# Editing a nanobody against a VOC domain-containing protein

The target was a VOC domain-containing protein from Pseudomonadota, possibly a single domain of a longer chain.

Target sequence: MEADEKINYLELPAKDLAAIKRFYQDAFDWQFVDYGDEYCAFNDGAINGGFYQADIRSSYQSGGALIVLYSKQLEQTAAKVLNHGGTIVKAIFTFPGGRRFHFSDPNGNELAVWSDK

Starting nanobody (VHH): DVQLVESGGGLVQAGGSLRLSCAASGFTLSDYLMYWGRQAPGKGREWVSGILTDGDIIAYASSVKGRFTISRDNAKNTLYLQMNNLKPEDTALYYCVKQEEVSEEDYSPENDGFYWGQGTQVTVSS

Computed backbone of the complex, before any changes:
């Protein structure tokens, strides 16, 4: 049952859908279903989303919504990002509730990962 | 004072090997995330490899995986990058990089949580 009027679906652009699928599959075990050549849907085990083909990127600096993942082992997650073709754009920093870093996926979309560990 | 001093760069023929060293002072190297980064002529900086504090996790950029090996010697407070089967596209200024522990309030574009050394030049001829 869908929760009425709650955040339900996330969409991000990607120029190269095959490359973006490989990154999120390999780094984070996201599951994908293709809908033609210009769209693929994903599920990360918690939320559904999709990538639409476009020659643009989601940027936190430009006011885009920041998708923030949770990790029990923040440093291991940073290594996965690096190993699978992402880049670290903000190193791990502390805040009162925990630690966080920001990364860029192969399309240049900026996301973050946080941990309370 | 934190210092990172890279050495071991030079001119090498394609297919050759080099070993880079990074002597760390002012901190215990094993307490921090450490990286190698590089900057090719006319290009931005890119990450090459990283080694995490617990020693169980080592990361490599796909362009160097299988050819480069990051390691450290905690007794000497030194980080290493063994580079084998070098290619002309590996030509770059190579940096030792320490992850700083910054609070969110101290973060800025000028304090992005990374401390970079001075770099050592690697030039790979065809």
């Amino acid at each position: 049952m869908e929760a009425d009027e709650k955040i339900n679906y996330l969409e991000l652009p990607a120029k190269d859908l095959a490359a973006i699928k490989r990154f999120y599959q390999d780094a984070f075990d996201w599951q994908f279903v293709d809908y033609g050549d210009e769209y693929c849907a994903f599920n990360d085990g918690a939320i559904n989303g999709g990538f639409y083909q476009a020659d643009i990127r989601s940027s936190y600096q430009s006011g885009g919504a920041l998708i923030v993942l949770y990790s029990k082992q923040l440093e291991q997650t940073a290594a996965k990002v690096l190993n699978h073709g992402g880049t670290i754009v903000k190193a791990i920093f502390t805040f009162p509730g925990g630690r966080r870093f920001h990364f860029s996926d192969p399309n240049g979309n900026e996301l973050a990962v946080w941990s309370d560990k | 004072d934190v210092q990172l001093v890279e050495s071991g760069g030079g001119l090498v023929q394609a297919g050759g090997s080099l070993r880079l060293s990074c002597a760390a002072s002012g901190f215990t190297l094993s307490d921090y995330l450490m990286y190698w980064g590089r900057q090719a002529p006319g290009k931005g900086r890119e990450w090459v490899s990283g080694i995490l504090t617990d020693g169980d996790i080592i990361a490599y950029a796909s362009s160097v995986k299988g050819r480069f090996t990051i390691s450290r010697d905690n007794a000497k407070n030194t980080l290493y990058l063994q580079m084998n089967n070098l290619k002309p596209e590996d030509t770059a200024l190579y940096y030792c990089v320490k992850q700083e522990e910054v609070s969110e309030e101290d973060y800025s574009p000028e304090n992005d949580g990374f401390y970079w050394g001075q770099g050592t030049q690697v030039t790979v001829s065809s």

Residues are numbered sequentially along each chain, not by an antibody scheme. No measurements were involved: every structure and outcome here was predicted.

The site comprised a target helix bearing Glu75 to Asn83, a strand from Thr87 to Lys90, and a loop from Ala91 to Phe95. In the starting model, the binder's CDR2 lay against the helix, its framework Trp47 bridged helix and strand, and its CDR3 followed the strand and loop.

## 1. Gly113Asn

Gly113Asn, when placed in the starting design, unfavorably shifted predicted binding. The CDR3 glycine had only grazed target Ala91, but it sat between binder Asp112 and Phe114, which both engaged that residue. The variant could not be placed reliably on the target. A side chain here may have crowded the interface or disturbed a backbone shape suited to glycine. The starting design remained the running best.

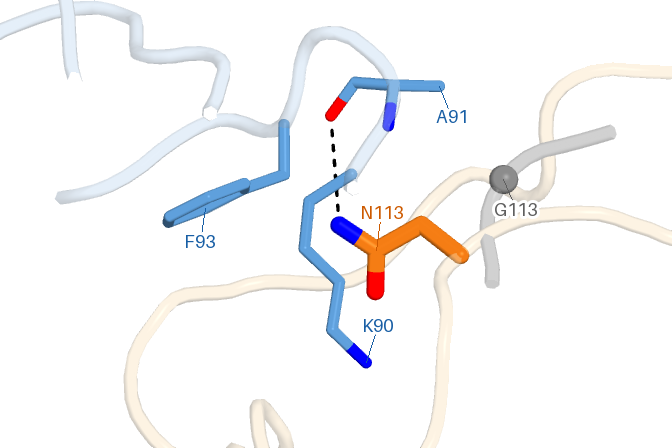
Gly113Asn near target Lys90, Ala91 and Phe93, with the old residue in gray, the new in orange and the target's in blue. These views use one predicted model apiece and draw its polar contacts as dashes; a bond that most other predictions lack is treated as absent in the text.

## 2. Ile58Tyr

The binder bearing Ile58Tyr was predicted to engage the target more tightly than the running best did. Ile58, in CDR2, had made marginal contact with target Asn83, whereas Tyr58 formed a hydrogen bond to it. That bond used the binder's backbone, so the ring may have helped indirectly, by adjusting how CDR2 sat. The edit was carried forward.

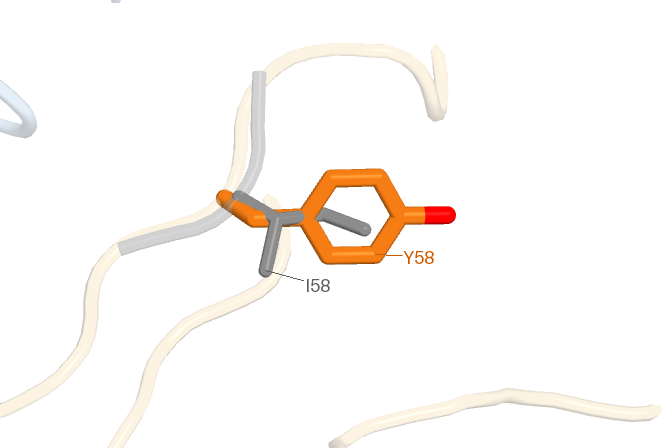
Ile58Tyr, with no target residue close enough to be drawn.

## 3. Leu33Ala/Pro109Glu

When Leu33Ala/Pro109Glu was made, predicted binding went up. In CDR1, Leu33 had rested against target Glu75, and alanine kept no lasting contact. In CDR3, Pro109 had lacked a steady partner, and glutamate brushed target Gln61. The bond from binder Tyr58 to target Asn83 disappeared.

These contacts did not readily explain the gain. Removing a hydrophobic group from beside a carboxylate could have helped, as could freeing the backbone from proline, but neither edit was tried alone. Both were kept.

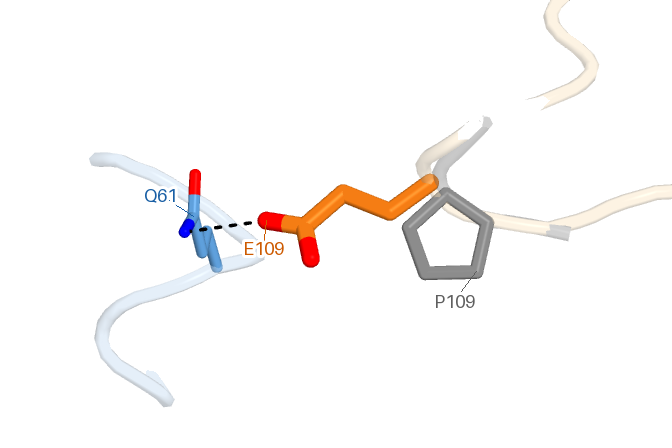
Pro109Glu beside target Gln61.

## 4. Ser103Asn/Phe114His

Placed in the running best, Ser103Asn/Phe114His shifted computed binding sharply for the worse. Within CDR3, Ser103 had only skimmed target Phe93 and Thr94, while Phe114 had covered Ile88 and Ala91. No dependable bound arrangement emerged. The smaller, more polar histidine plausibly suited that nonpolar patch poorly, although the asparagine could also have contributed. Neither edit was kept.

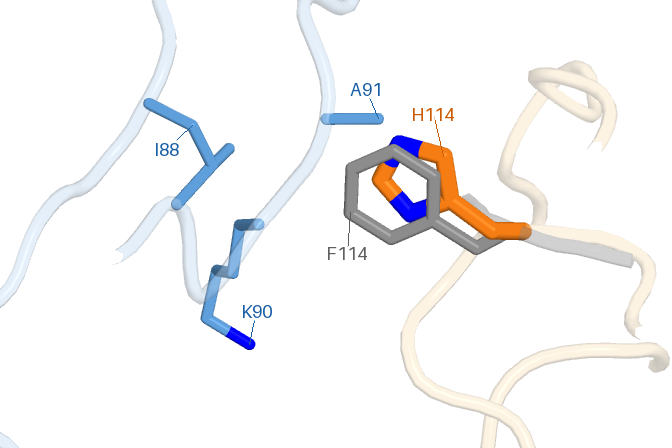
Phe114His with target Ile88, Lys90 and Ala91, the variant laid onto the earlier design's pose.

## 5. Ile57Pro/Phe114Trp

The binder bearing Ile57Pro/Phe114Trp was expected to hold the target far less tightly than the running best. Ile57, in CDR2, had leaned on target Glu75 and Gln76, and Phe114 on Ile88 and Ala91. The variant's position was too uncertain to assign new contacts. Proline may have distorted CDR2, or tryptophan may have been too bulky for the phenylalanine's place. The pair was dropped.

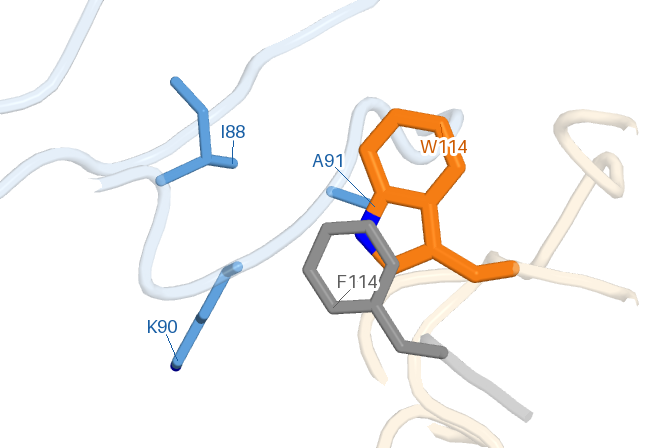
Phe114Trp beside target Ile88, Lys90 and Ala91.

## 6. Ile57Tyr/Ala59Met

With Ile57Tyr/Ala59Met in the binder, predicted binding went down steeply. Both CDR2 positions had faced the target helix, Ile57 at Glu75 and Gln76 and Ala59 at Ala79 and Leu82. The variant gave no trustworthy complex. Alanine allows a close approach that a long methionine could obstruct, but its effect could not be separated from the tyrosine's. Both edits were discarded.

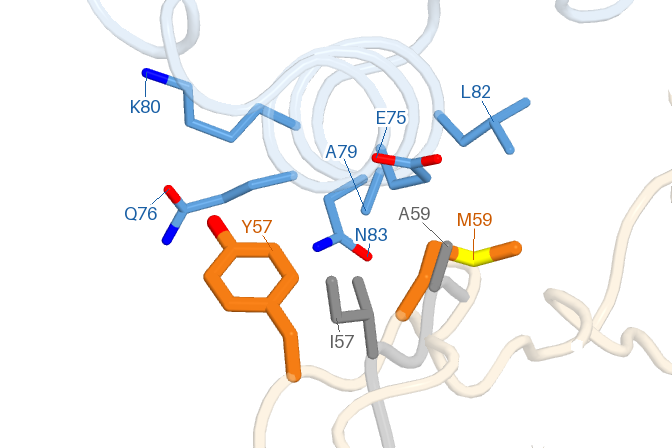
Ile57Tyr/Ala59Met with target residues including Glu75, Gln76, Ala79 and Leu82.

## 7. Leu52Ile

Leu52Ile, introduced into the running best, shifted modelled binding unfavorably. Leu52, in CDR2, had touched target Glu75, Ala78 and Ala79. Isoleucine no longer reached Ala78, and elsewhere binder Tyr107 lost contact with target Phe93. The two side chains are isomers, so shape was the likely cause: branching nearer the backbone seemed to fit the helix less well. Leucine stayed.

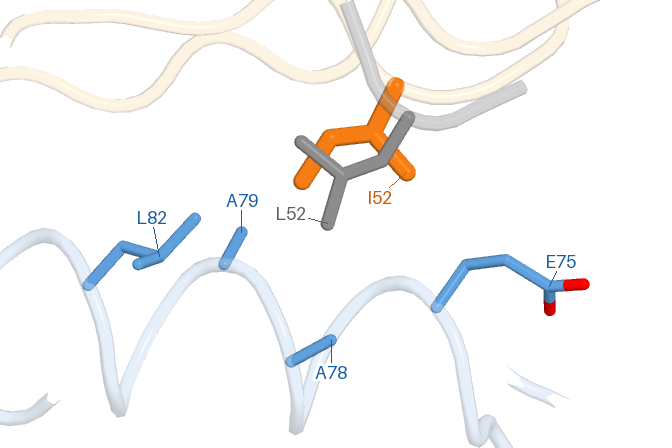
Leu52Ile beside target Glu75, Ala78, Ala79 and Leu82.

## 8. Val102Trp/Glu104Met

The binder bearing Val102Trp/Glu104Met engaged the target more tightly than the running best in the prediction. In CDR3, the Val102 side chain had met only target Phe93. Tryptophan spread across Lys90, Ala91 and Phe93 and added hydrogen bonding to the backbone of Ala91 and Ile92. Met104 lay against target Phe93 and Phe95, as glutamate had, and both positions kept their backbone pairing with target Thr94. Binder Tyr107 also gained contact with target His102, and the backbone of binder Glu109 bonded to Lys90.

An indole offers a broad surface and a hydrogen-bond donor, while methionine avoids holding a negative charge against aromatic rings. Either could have accounted for the gain, and both were carried forward.

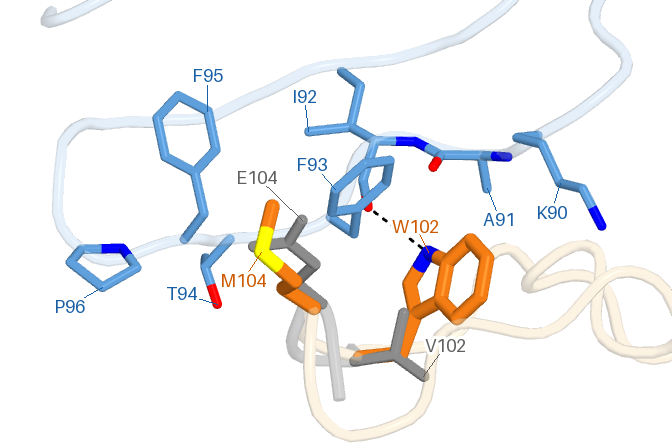
Val102Trp/Glu104Met along target Lys90 to Pro96.

## 9. Ile57Val

Making Ile57Val sent predicted binding far down. Valine is just one carbon smaller, yet it held neither of the isoleucine's target partners, Glu75 and Gln76. Binder Leu52 also parted from target Ala79, and binder Thr53 from Glu75. The spread of the losses suggested that Ile57 helped seat the surrounding CDR2 on the helix. The edit was dropped.

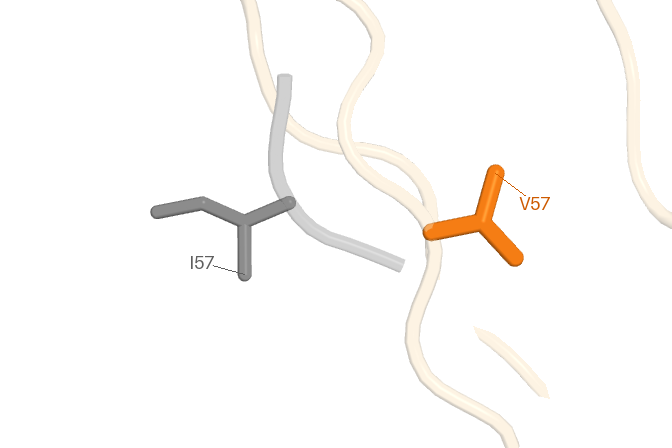
Ile57Val, the old binder laid onto the new pose, with no target residue near enough to be drawn.

## 10. Tyr107Phe/Ser108Gly

Tyr107Phe/Ser108Gly, when placed in the running best, caused a large unfavorable shift in computed binding. In CDR3, Phe107 retained the tyrosine's contacts with target Phe93 and His102 but exchanged Lys90 for the target's Tyr60. Gly108 lacked the serine's backbone hydrogen bond to Lys90, and binder Glu109 left target Gln61. Loss of the tyrosine hydroxyl, the flexibility of glycine, or both may have loosened the loop around Lys90. Neither edit was retained.

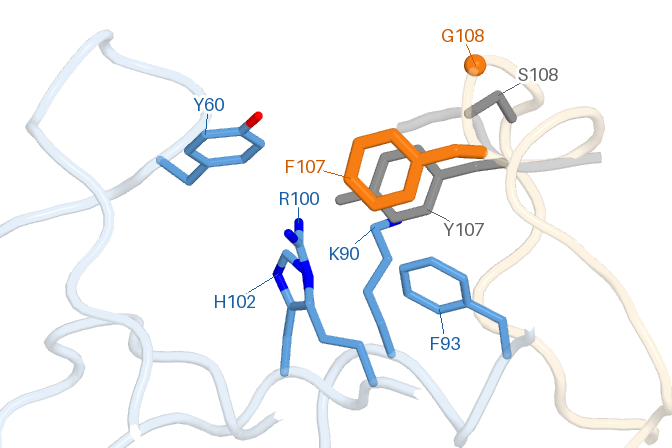
Tyr107Phe/Ser108Gly with target Tyr60, Lys90, Phe93, Arg100 and His102.

## 11. Leu52Ile/Ile57Arg

The binder bearing Leu52Ile/Ile57Arg was predicted to engage the target far less tightly than the running best. The original CDR2 residues had together covered target Glu75, Gln76, Ala78 and Ala79, and the variant found no convincing placement. Arginine might in principle pair with Glu75, but no such benefit was evident. Leu52Ile had already been unfavorable alone, so the loss could not be assigned wholly to arginine. Both were discarded.

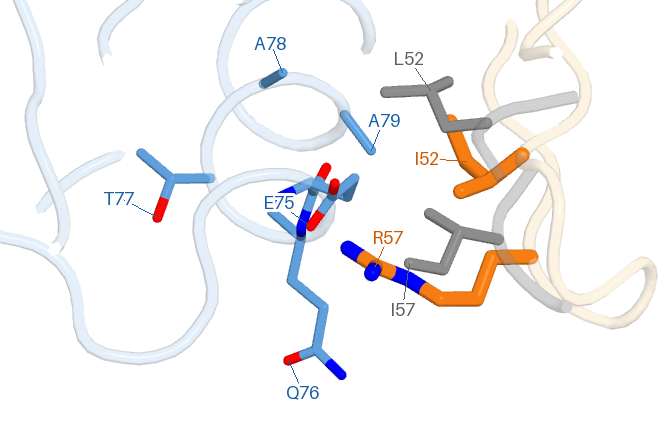
Leu52Ile/Ile57Arg along target Glu75 to Ala79, the variant laid onto the earlier design's pose.

## 12. Ser108Asn

When Ser108Asn was made, predicted binding stayed about where it was. Asparagine preserved the hydrogen bond from this CDR3 position to target Lys90. The bond came from the binder's backbone, which probably explained why another small polar side chain served similarly. The running best kept serine.

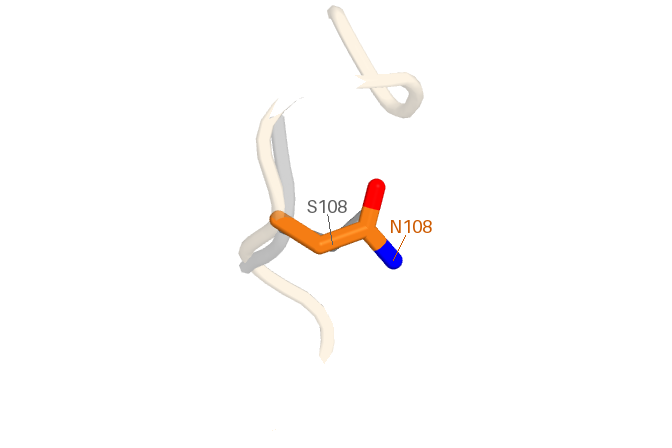
Ser108Asn, with no target residue within drawing range.

## 13. Thr53Tyr/Ile57Val

Added to the running best, Thr53Tyr/Ile57Val shifted expected binding very unfavorably. In CDR2, Thr53 had contacted target Glu75, and Ile57 both Glu75 and Gln76. The new complex was too uncertain to interpret. Ile57Val alone had produced a large loss, so this showed only that tyrosine at 53 did not rescue it. The pair was dropped.

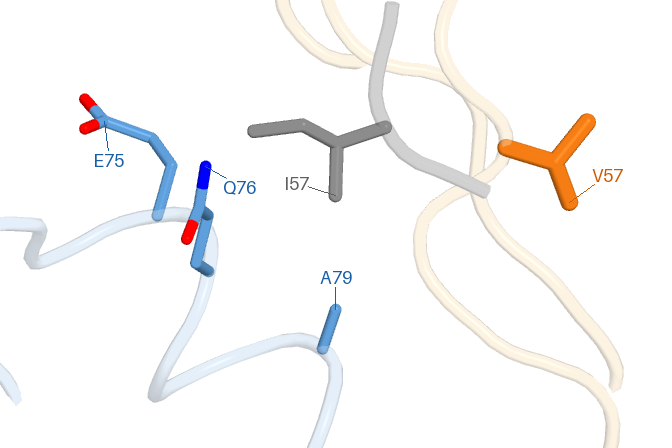
Ile57Val with target Glu75, Gln76 and Ala79, the variant laid onto the earlier design's pose.

## 14. Asp112Glu

The binder bearing Asp112Glu was modelled as binding much less tightly than the running best. Asp112, in CDR3, had shared a main-chain hydrogen bond with target Ala91. Glutamate lost it and made only glancing contact with Val89. Charge was unchanged, so the shorter aspartate may have supported the loop shape that aligned the backbones. Aspartate stayed.

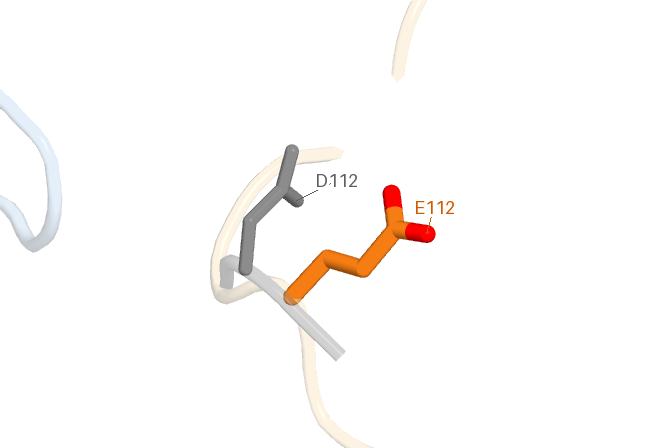
Asp112Glu, the old binder laid onto the new pose, with no target residue close enough to appear.

## 15. Ile57Tyr

With Ile57Tyr alone, predicted binding dropped sharply. Isoleucine's fit against target Glu75 and Gln76 gave way to a complex with no reliable geometry. Tyrosine was thus unfavorable even without Ala59Met. Since the smaller valine had also fared badly, the position appeared to need isoleucine's particular size and shape. The edit was not kept.

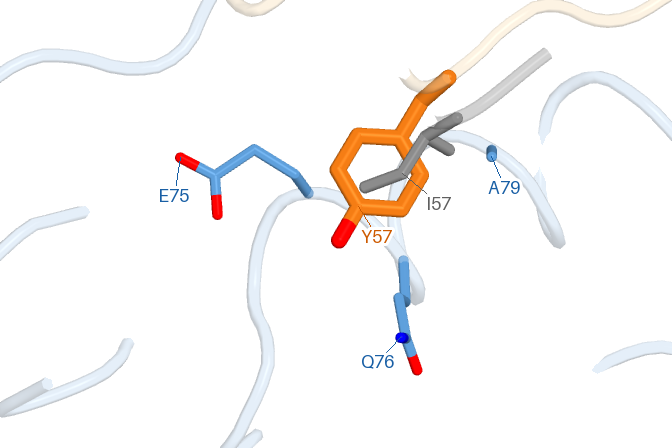
Ile57Tyr beside target Glu75, Gln76 and Ala79.

## 16. Trp102Val/Ser103Glu

Trp102Val/Ser103Glu, when placed in the running best, shifted predicted binding strongly for the worse. Valine kept the backbone pairing with target Thr94 but none of the tryptophan's interactions with Lys90 through Phe93. Glu103 grazed only Thr94, where serine had also brushed Phe93. Farther along CDR3, Tyr107 lost target His102, and Ser108 and Glu109 lost their bonds to Lys90. This was consistent with Trp102 organizing the loop, though the new charge at 103 could have shared responsibility. Both edits were discarded.

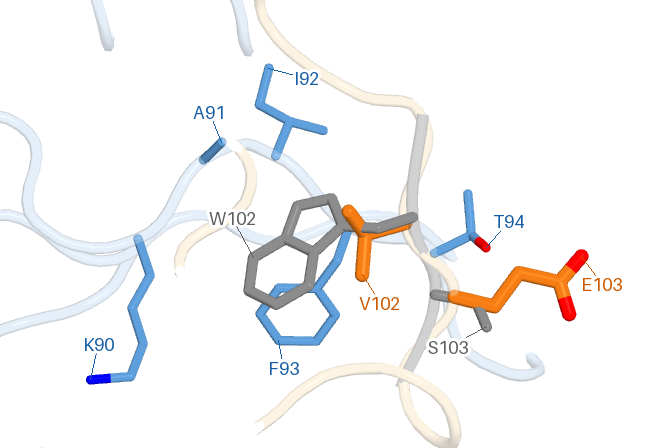
Trp102Val/Ser103Glu along target Lys90 to Thr94.

## The resulting design

The overall best was variant 8, carrying Leu33Ala/Ile58Tyr/Val102Trp/Glu104Met/Pro109Glu. Its predicted binding was far better than the starting design's, and its interface was modelled with confidence.

Final sequence: DVQLVESGGGLVQAGGSLRLSCAASGFTLSDYAMYWGRQAPGKGREWVSGILTDGDIYAYASSVKGRFTISRDNAKNTLYLQMNNLKPEDTALYYCVKQEEWSMEDYSEENDGFYWGQGTQVTVSS

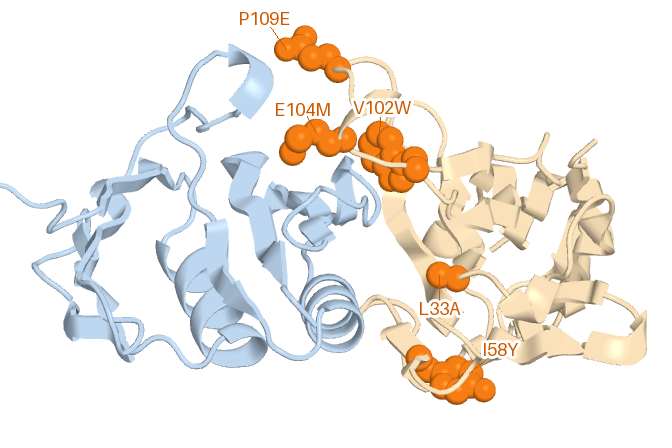
The whole final complex, with the target in pale blue, the binder in pale orange and the side chains that differ from the start as orange spheres.

## What this target wants from a binder

Along the target helix, the predictions favored closely fitted aliphatic side chains in CDR2: leucine at 52 and especially isoleucine at 57. Binder Thr53 and Ala59 also lay on the helix but were never edited alone. Binder Tyr35, Trp47 and Tyr60, all left untouched, extended the interface over target Leu82, Asn83, Thr87 and Ile88.

Along the strand and loop, they favored large, mostly nonpolar CDR3 side chains. Trp102 and Met104, introduced together, lay around target Phe93 and Phe95, Tyr107 met Lys90, Phe93 and His102, and Phe114 covered Ile88 and Ala91. Loop shape seemed to matter too, because the binder's backbone bonded to target Thr94 from 102 and 104, to Lys90 from 108, 109 and 111, and to Ala91 from 112. Serine and asparagine served about equally at 108. At the margins, the predictions favored binder Tyr58 and the pairing of Ala33 with Glu109, for reasons the contacts left unclear.

The predictions argued against shrinking or enlarging binder Ile57, moving the branch of Leu52, lengthening Asp112 or putting asparagine at Gly113. Paired edits that replaced Trp102, Tyr107 or Phe114 were also strongly disfavored. Chemical similarity offered little protection at this site, where a difference of one carbon at binder position 57 or 112 was enough for a large predicted loss.